# Substitutions in a nanobody against 7,8-dihydroneopterin aldolase

Target, the Bacteroidota enzyme (possibly one domain of it): MTTITIEGMEFYAPIGHFEEEQIIGTYFEVDLSFEVHTDNAEISDNLNDTVDYSRVYRIIKSIMTEKCNLLEHVCHKILTTITKEFNEIQSAKVKVSKLNPAMGGKINRVSVEKLFHI

Starting nanobody: EVQLVESGGGLVQPGGSLRLSCAASGRTFITYASGWFRQAPGKGRELVASIDGDGSYTYYPDSVEGRFTISRDNAKRMVYLQMNSLRAEDTAVYYCAALVQLGGETPELYWGQGTQVTVSS

This is the structural model for those sequences.
Amino acid sequence: MTTITIEGMEFYAPIGHFEEEQIIGTYFEVDLSFEVHTDNAEISDNLNDTVDYSRVYRIIKSIMTEKCNLLEHVCHKILTTITKEFNEIQSAKVKVSKLNPAMGGKINRVSVEKLFHI
Amino acid sequence: EVQLVESGGGLVQPGGSLRLSCAASGRTFITYASGWFRQAPGKGRELVASIDGDGSYTYYPDSVEGRFTISRDNAKRMVYLQMNSLRAEDTAVYYCAALVQLGGETPELYWGQGTQVTVSS
């Protein structure tokens, strides 16, 4: 069982409760970790025997371009899509952070974290 | 109320450069983000650059990345757009926008009047 982590994925996205935030957009950081069996890839050194990290990133990038009101829903879409596309994934954790959020004060980030287990 | 005033537009040849400025006036509590949008005739308004309130994060769409640079000077309450390697398709009215907080109310998006940029031989 191997843990794979893609951290610090930066996005500019039209995600937020306020329509004004969706128009000008906001800045996000996404962190994803997931557990897979890599026994074949460890032996074979074959890219087809492991999860393609570039493909995972492209899926997340696509999801982040969609208008969305809630960080919780973004997390749900990421986990649902990744685990559907990669049967190998045994568990996953995603954290979506909104940077400099418009919450009425000076706040560096607000984050939602969601877990998936088989 | 916040006012945004753009300047620096004009006529320029392909391959040339322009620098747009956006001056903010009026009371704000927090500026969360600023951006430049453009609108060509018959087209919708599109974002061409965004910068957060501190200047820590910037974003550019593929159409301008590597050619346009947004910056801010919070002491002067200015936001700038440096446009290099200009092309005919960059011809548009350019608008400055800012997402601001005015005390305890919801955040509001303010727009400037726009400045014309024309790229032509």

The site included the target's helical Glu20, Ile23 and Ile24, strand residues Tyr12, Tyr27 and Leu99, and loop residues Phe18 and Asn100 to Lys106. The nanobody's CDR2 faced the tyrosines, while CDR1 and CDR3 shared the helix and loops.

All structures here were modeled, so read every effect on binding as a prediction, not a measurement. Each mutant was made from, and compared with, the best design so far, called the parent sequence. Residues are the nanobody's unless labeled as the target's, and numbering is sequential along each chain.

## Asp52 to Lys, Tyr59 to Met

Asp52 lay against target Tyr27, and Tyr59 against target Tyr12. The mutant's predicted affinity decreased sharply. Both replacements reached additional residues, but Tyr32 lost its hydrogen bond to the target Gly104 backbone, and Asp54 its salt bridge to target Lys106. Extra contact evidently did not ensure a better fit.

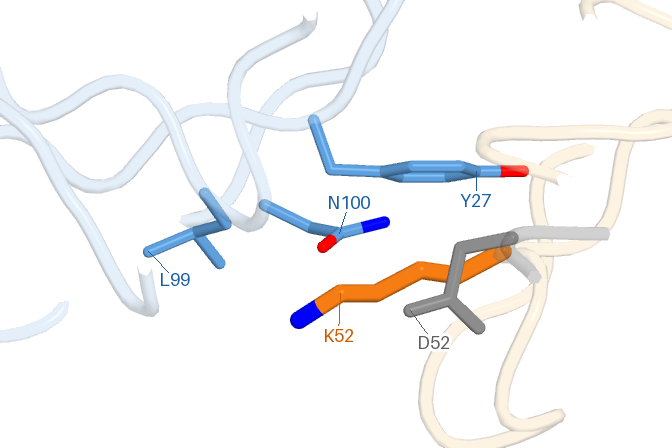
Asp52 to Lys, old side chain gray and new orange, with target Tyr27, Leu99 and Asn100 in blue. Each close-up shows one of several predicted models, with close polar atoms joined by dashes; the text goes by what most predictions agree on, which may be fewer bonds.

## Ile30 to Arg, Tyr57 to Arg

Ile30 touched target Gly105, and Tyr57 covered target Tyr27 and Leu99. In silico, affinity improved, and this mutant became the parent sequence. Both arginines kept those contacts, and Arg30 also reached target Lys106, although the Asp54 salt bridge disappeared. Arginine's long stem can pack while its tip stays solvated, which may have suited either position.

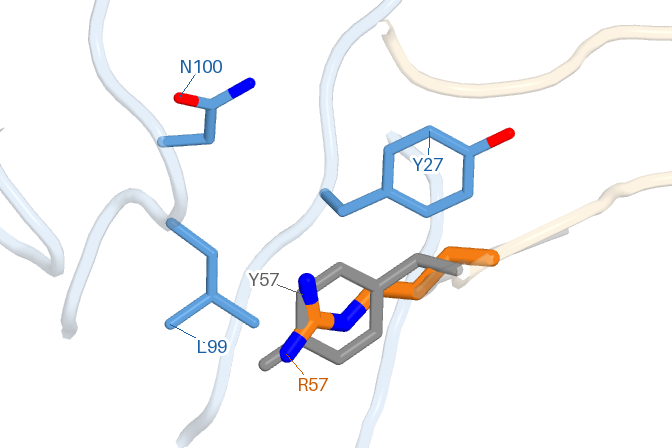
Tyr57 to Arg, with target Tyr27, Leu99 and Asn100.

## Gly35 to Tyr, Pro107 to Met

Gly35 grazed target Ile24, while Pro107 rested on target Phe18 and Ala102. There was reason to expect weaker binding from this pair. Tyr35 met Ile24, but Met107 left Phe18, and Ser50 lost its hydrogen bonds to target Tyr27. Added bulk may have shifted the interface.

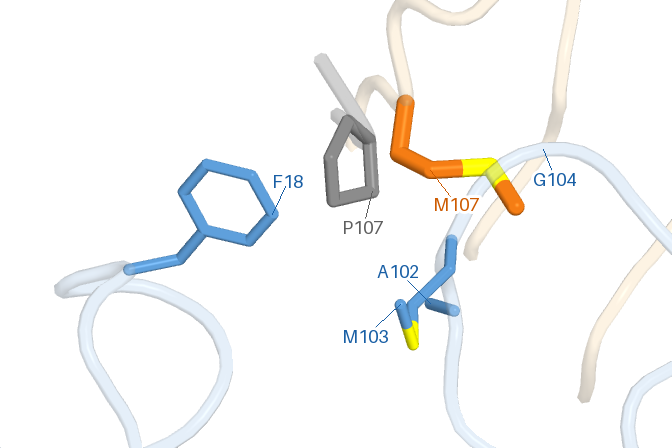
Pro107 to Met, with target Phe18, Ala102, Met103 and Gly104.

## Tyr32 to Leu, Ser50 to Glu, Leu109 to His

Tyr32 lay along target Pro101 and Ala102, Ser50 hydrogen-bonded to target Tyr27, and Leu109 contacted target Glu20, Ile23 and Ile24. Applied to the parent sequence, these substitutions strongly disfavored binding in the model. No reliable complex emerged, so the cause remained unclear.

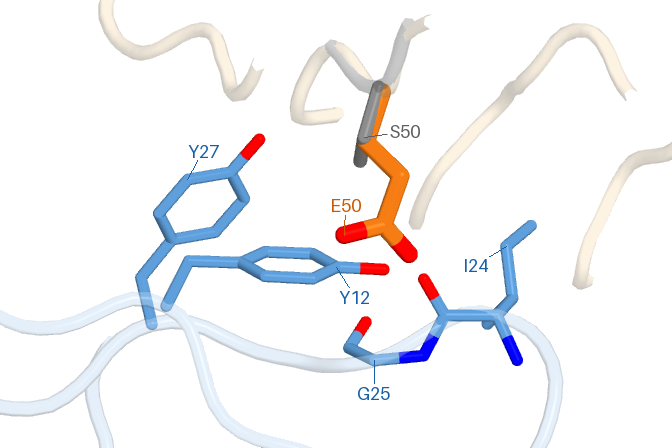
Ser50 to Glu, laid onto the parent sequence's pose, with target Tyr12, Ile24, Gly25 and Tyr27.

## Tyr32 to Arg, Ser34 to Asn

Consider next this pair, replacing a tyrosine bonded to the target Gly104 backbone and a serine at the fringe of target Ile24. It worsened predicted binding. Arg32 stayed against target Pro101 and Ala102 but bonded to the target Asn100 backbone instead, while Asn34 remained peripheral. The loop may prefer tyrosine's flat ring.

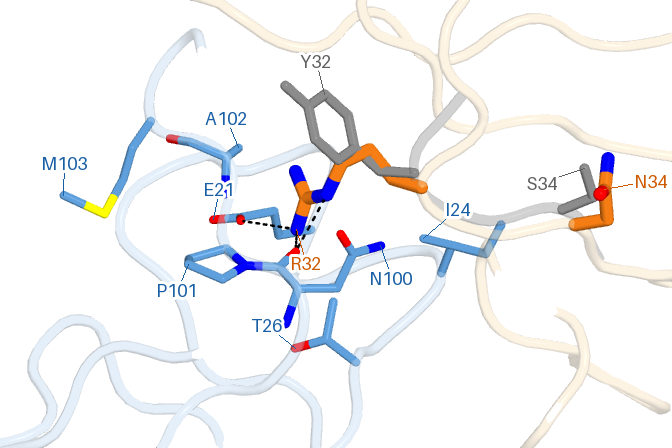
Tyr32 to Arg and Ser34 to Asn, with target Glu21, Ile24, Thr26 and Asn100 to Met103.

## Phe29 to Asn, Leu99 to Asn

Phe29 had no lasting target contact, whereas Leu99 sat against target Glu20 and Ile24. Computed affinity decreased. Asn99 hardly reached either, suggesting lost hydrophobic packing, though replacing Phe29 could also have unsettled CDR1.

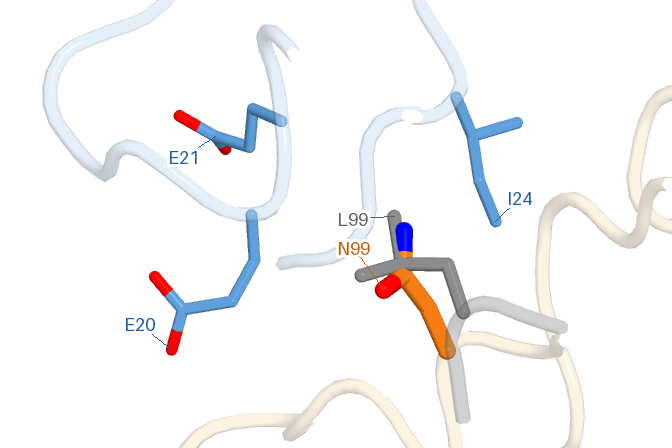
Nanobody Leu99 to Asn, with target Glu20, Glu21 and Ile24.

## Arg57 to Ile, Gln101 to Glu

Arg57 covered target Tyr27 and Leu99, and Gln101 brushed target Gly104. In silico, affinity declined relative to the parent sequence. Both replacements kept similar contacts and the Asp54 salt bridge returned, so the contacts did not explain the decline.

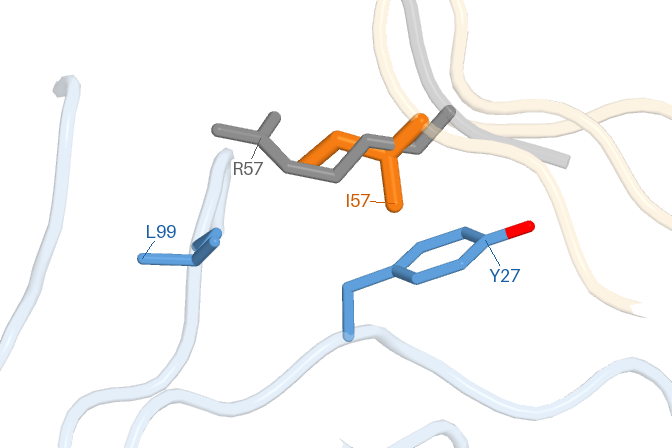
Arg57 to Ile, with target Tyr27 and Leu99.

## Arg30 to Glu, Pro107 to Arg, Leu109 to Lys

Arg30 touched target Gly105 and Lys106, Pro107 target Phe18 and Ala102, and Leu109 the target helix. There was reason to expect much weaker binding. The mutant could not be placed with confidence, but charges facing nonpolar surface were a plausible liability.

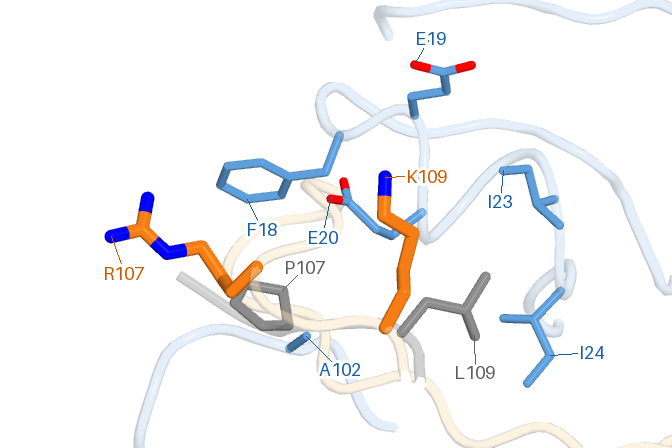
Pro107 to Arg and Leu109 to Lys, laid onto the parent sequence's pose, with target Phe18, Glu19, Glu20, Ile23, Ile24 and Ala102.

## Tyr32 to Trp, Leu109 to Ile

Tyr32 bonded to the target Gly104 backbone, and Leu109 spanned target Glu20, Ile23 and Ile24. Together, these substitutions strongly disfavored modeled binding. Trp32 lacked that bond, and both Ile109 and Phe37 lost Ile24. Even conservative changes mattered, suggesting that shape counted alongside hydrophobicity.

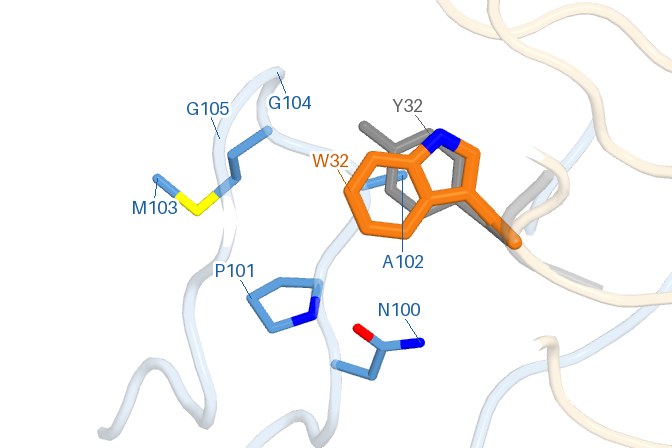
Tyr32 to Trp, with target Asn100 to Gly105.

## Ala33 to Ser, Thr106 to Asp

Ala33 touched target Ile24, and Thr106 target Phe18. This pair improved predicted binding and was carried forward. Both contacts persisted, and Ser33 added a hydrogen bond to the target Gly25 backbone. Asp52 bonded to target Asn100, and Arg57 formed a salt bridge with target Glu10. These polar gains may have outweighed the loss of Tyr32's bond to target Gly104.

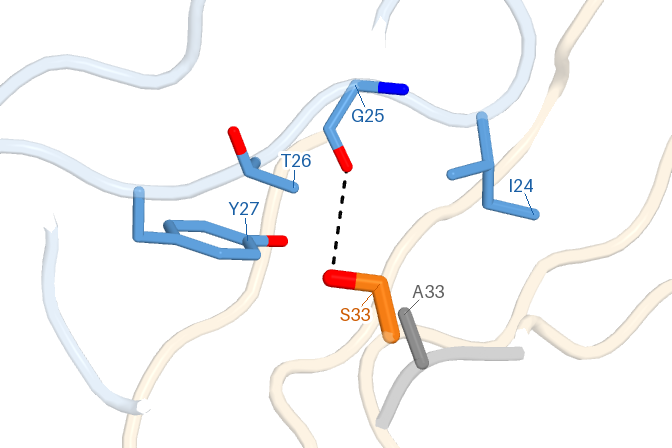
Ala33 to Ser, with target Ile24, Gly25, Thr26 and Tyr27.

## Gly35 to Tyr, Ile51 to Val, Arg57 to Gln

Gly35 and Ile51 lightly touched target Ile24 and Tyr27, respectively, while Arg57 engaged target Glu10, Tyr27 and Leu99. Predicted affinity fell steeply. With no dependable structure, crowding at position 35 and loss of arginine's charge were only possible explanations.

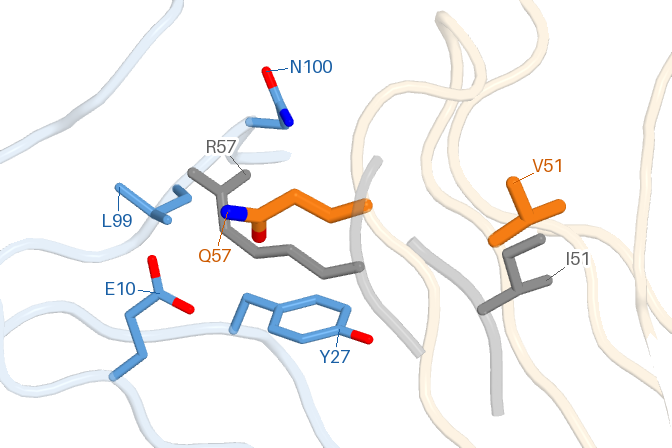
Arg57 to Gln and Ile51 to Val, with target Glu10, Tyr27, Leu99 and Asn100.

## Arg30 to Thr, Leu109 to Lys

Arg30 rested on target Gly105, and Leu109 on the target helix. In silico, affinity dropped far below that of the parent sequence. Thr30 made no stable contact, Lys109 retained only target Ile24, and Ser33 disengaged. Lysine probably suited this nonpolar patch poorly, despite the nearby target Glu20.

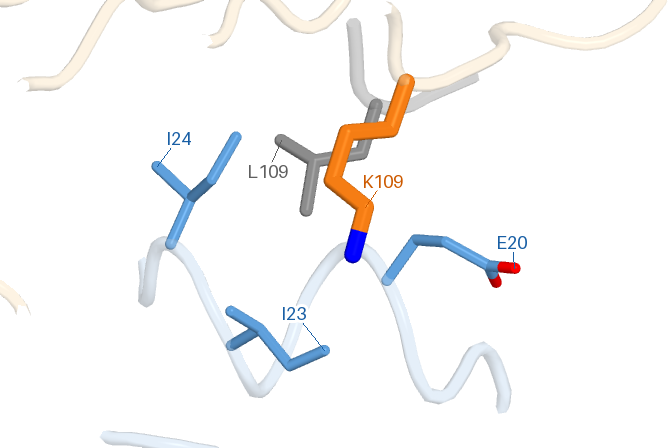
Leu109 to Lys, with target Glu20, Ile23 and Ile24.

## Tyr59 to Ile, Leu99 to Val

Tyr59 lay against target Tyr12, and Leu99 against target Glu20 and Ile24. There was reason to expect far weaker binding. The model gave no trustworthy arrangement, though both shorter, beta-branched replacements may have fallen short of their partners.

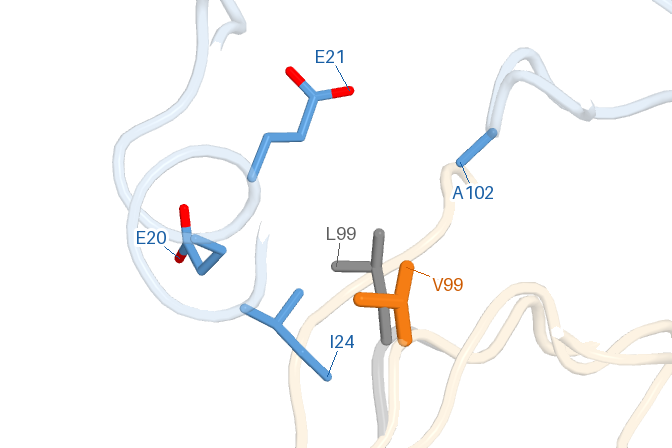
Nanobody Leu99 to Val, with target Glu20, Glu21, Ile24 and Ala102.

## Gly35 to Tyr, Thr58 to Val

Gly35 and Thr58 only skimmed target Ile24 and Tyr27, respectively. Applied to the parent sequence, the pair disfavored computed binding. Val58 stayed marginal, while Tyr35 pressed against Ile24 and Ser33 lost its hold on target Ile24 and Gly25. The ring may have displaced its neighbor.

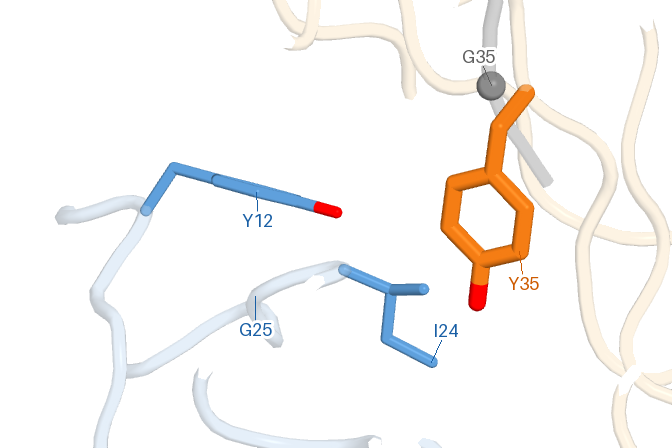
Gly35 to Tyr, with target Tyr12, Ile24 and Gly25.

## Ser50 to Gly, Asp54 to Leu, Pro107 to Ala

Ser50 engaged target Tyr12 and Tyr27, Asp54 grazed target Asn100, and Pro107 met target Phe18 and Ala102. This combination greatly worsened predicted binding. Gly50 kept only a backbone bond to Tyr27, Leu54 had no consistent partner, and Ala107 lost Phe18. Trimming positions 50 and 107 likely removed useful contact.

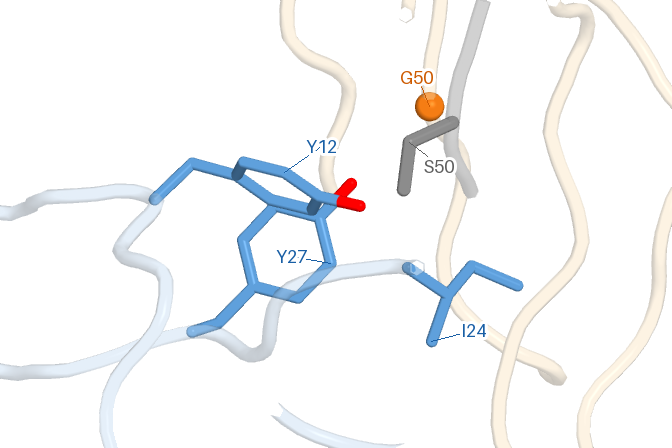
Ser50 to Gly, with target Tyr12, Ile24 and Tyr27.

## Ser33 to Ile, Gln101 to Glu, Asp106 to Pro

Ser33 contacted target Ile24 and Gly25, Gln101 bonded to the target Gly104 backbone, and Asp106 touched target Phe18. Predicted affinity was roughly maintained, and the parent sequence stayed. Ile33 gave up the Gly25 bond but bridged target Ile24 and Tyr27, while Glu101 and Pro106 preserved their predecessors' contacts. Gains perhaps balanced losses, which included Asp52's bond to target Asn100.

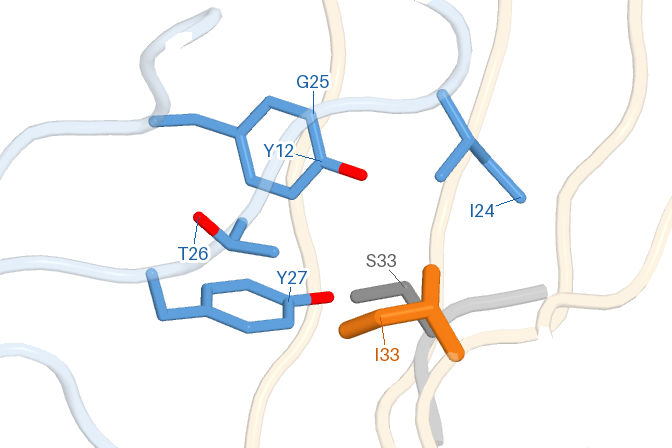
Ser33 to Ile, with target Tyr12 and Ile24 to Tyr27.

## Ser33 to Ile, Asp52 to Asn, Glu108 to Lys

Ser33 met target Ile24 and Gly25, Asp52 engaged target Tyr27 and Asn100, and Glu108 brushed target Glu20. In silico, affinity improved over the parent sequence, and the mutant was kept. Ile33 again bridged Ile24 and Tyr27, and Tyr32 regained its bond to target Gly104. This time the Asn100 bond survived, through Asn52. Lys108 remained peripheral but may have eased repulsion near Glu20. No single substitution could be credited.

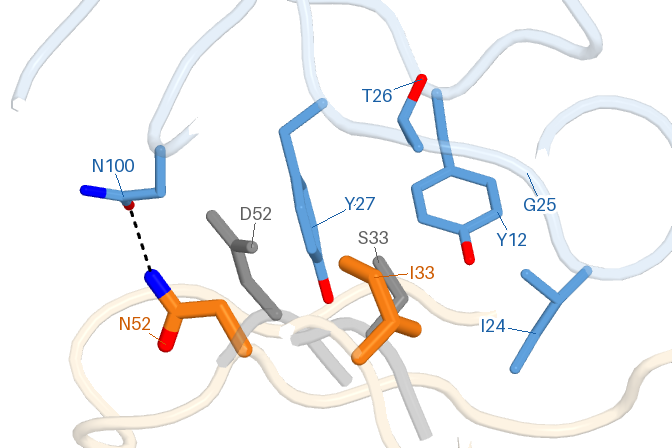
Ser33 to Ile and Asp52 to Asn, with target Tyr12, Ile24 to Tyr27 and Asn100.

## The final design

The best design overall was this last mutant: EVQLVESGGGLVQPGGSLRLSCAASGRTFRTYISGWFRQAPGKGRELVASINGDGSRTYYPDSVEGRFTISRDNAKRMVYLQMNSLRAEDTAVYYCAALVQLGGEDPKLYWGQGTQVTVSS

It carried Ile30 to Arg, Ala33 to Ile, Asp52 to Asn, Tyr57 to Arg, Thr106 to Asp and Glu108 to Lys. Its interface was modeled confidently, and its predicted binding was far better than at the start.

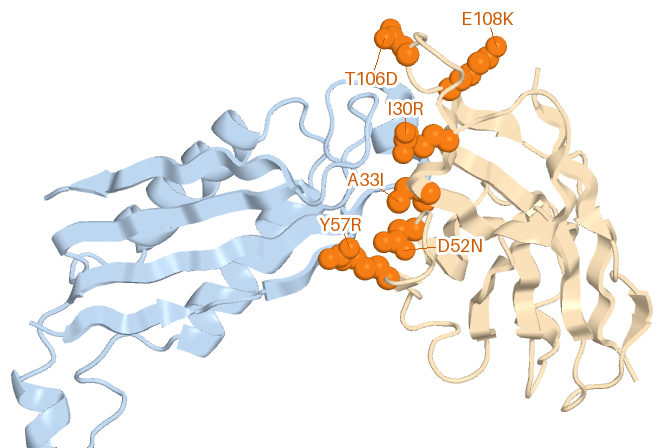
The final complex, target pale blue and nanobody pale orange, with side chains that differ from the start as orange spheres.

## What the target wanted

Substitutions always came in groups, so these preferences are inferences. On the target helix, the predictions favored leucine at nanobody positions 99 and 109, with isoleucine at 33 linking target Ile24 to Tyr27. Around the target's tyrosines they favored Ser50's small hydroxyl, Tyr59's ring and a compact polar residue at 52 able to bond with target Asn100. Arginine suited position 57, although it ended near the like-charged target Arg109. Along the target's loops they favored Tyr32, Pro107 and the reach of Arg30.

The predictions argued against tyrosine at 35, shorter side chains at 99, charge or altered shape at 109, and replacing Tyr32, Ser50, Tyr59 or Pro107.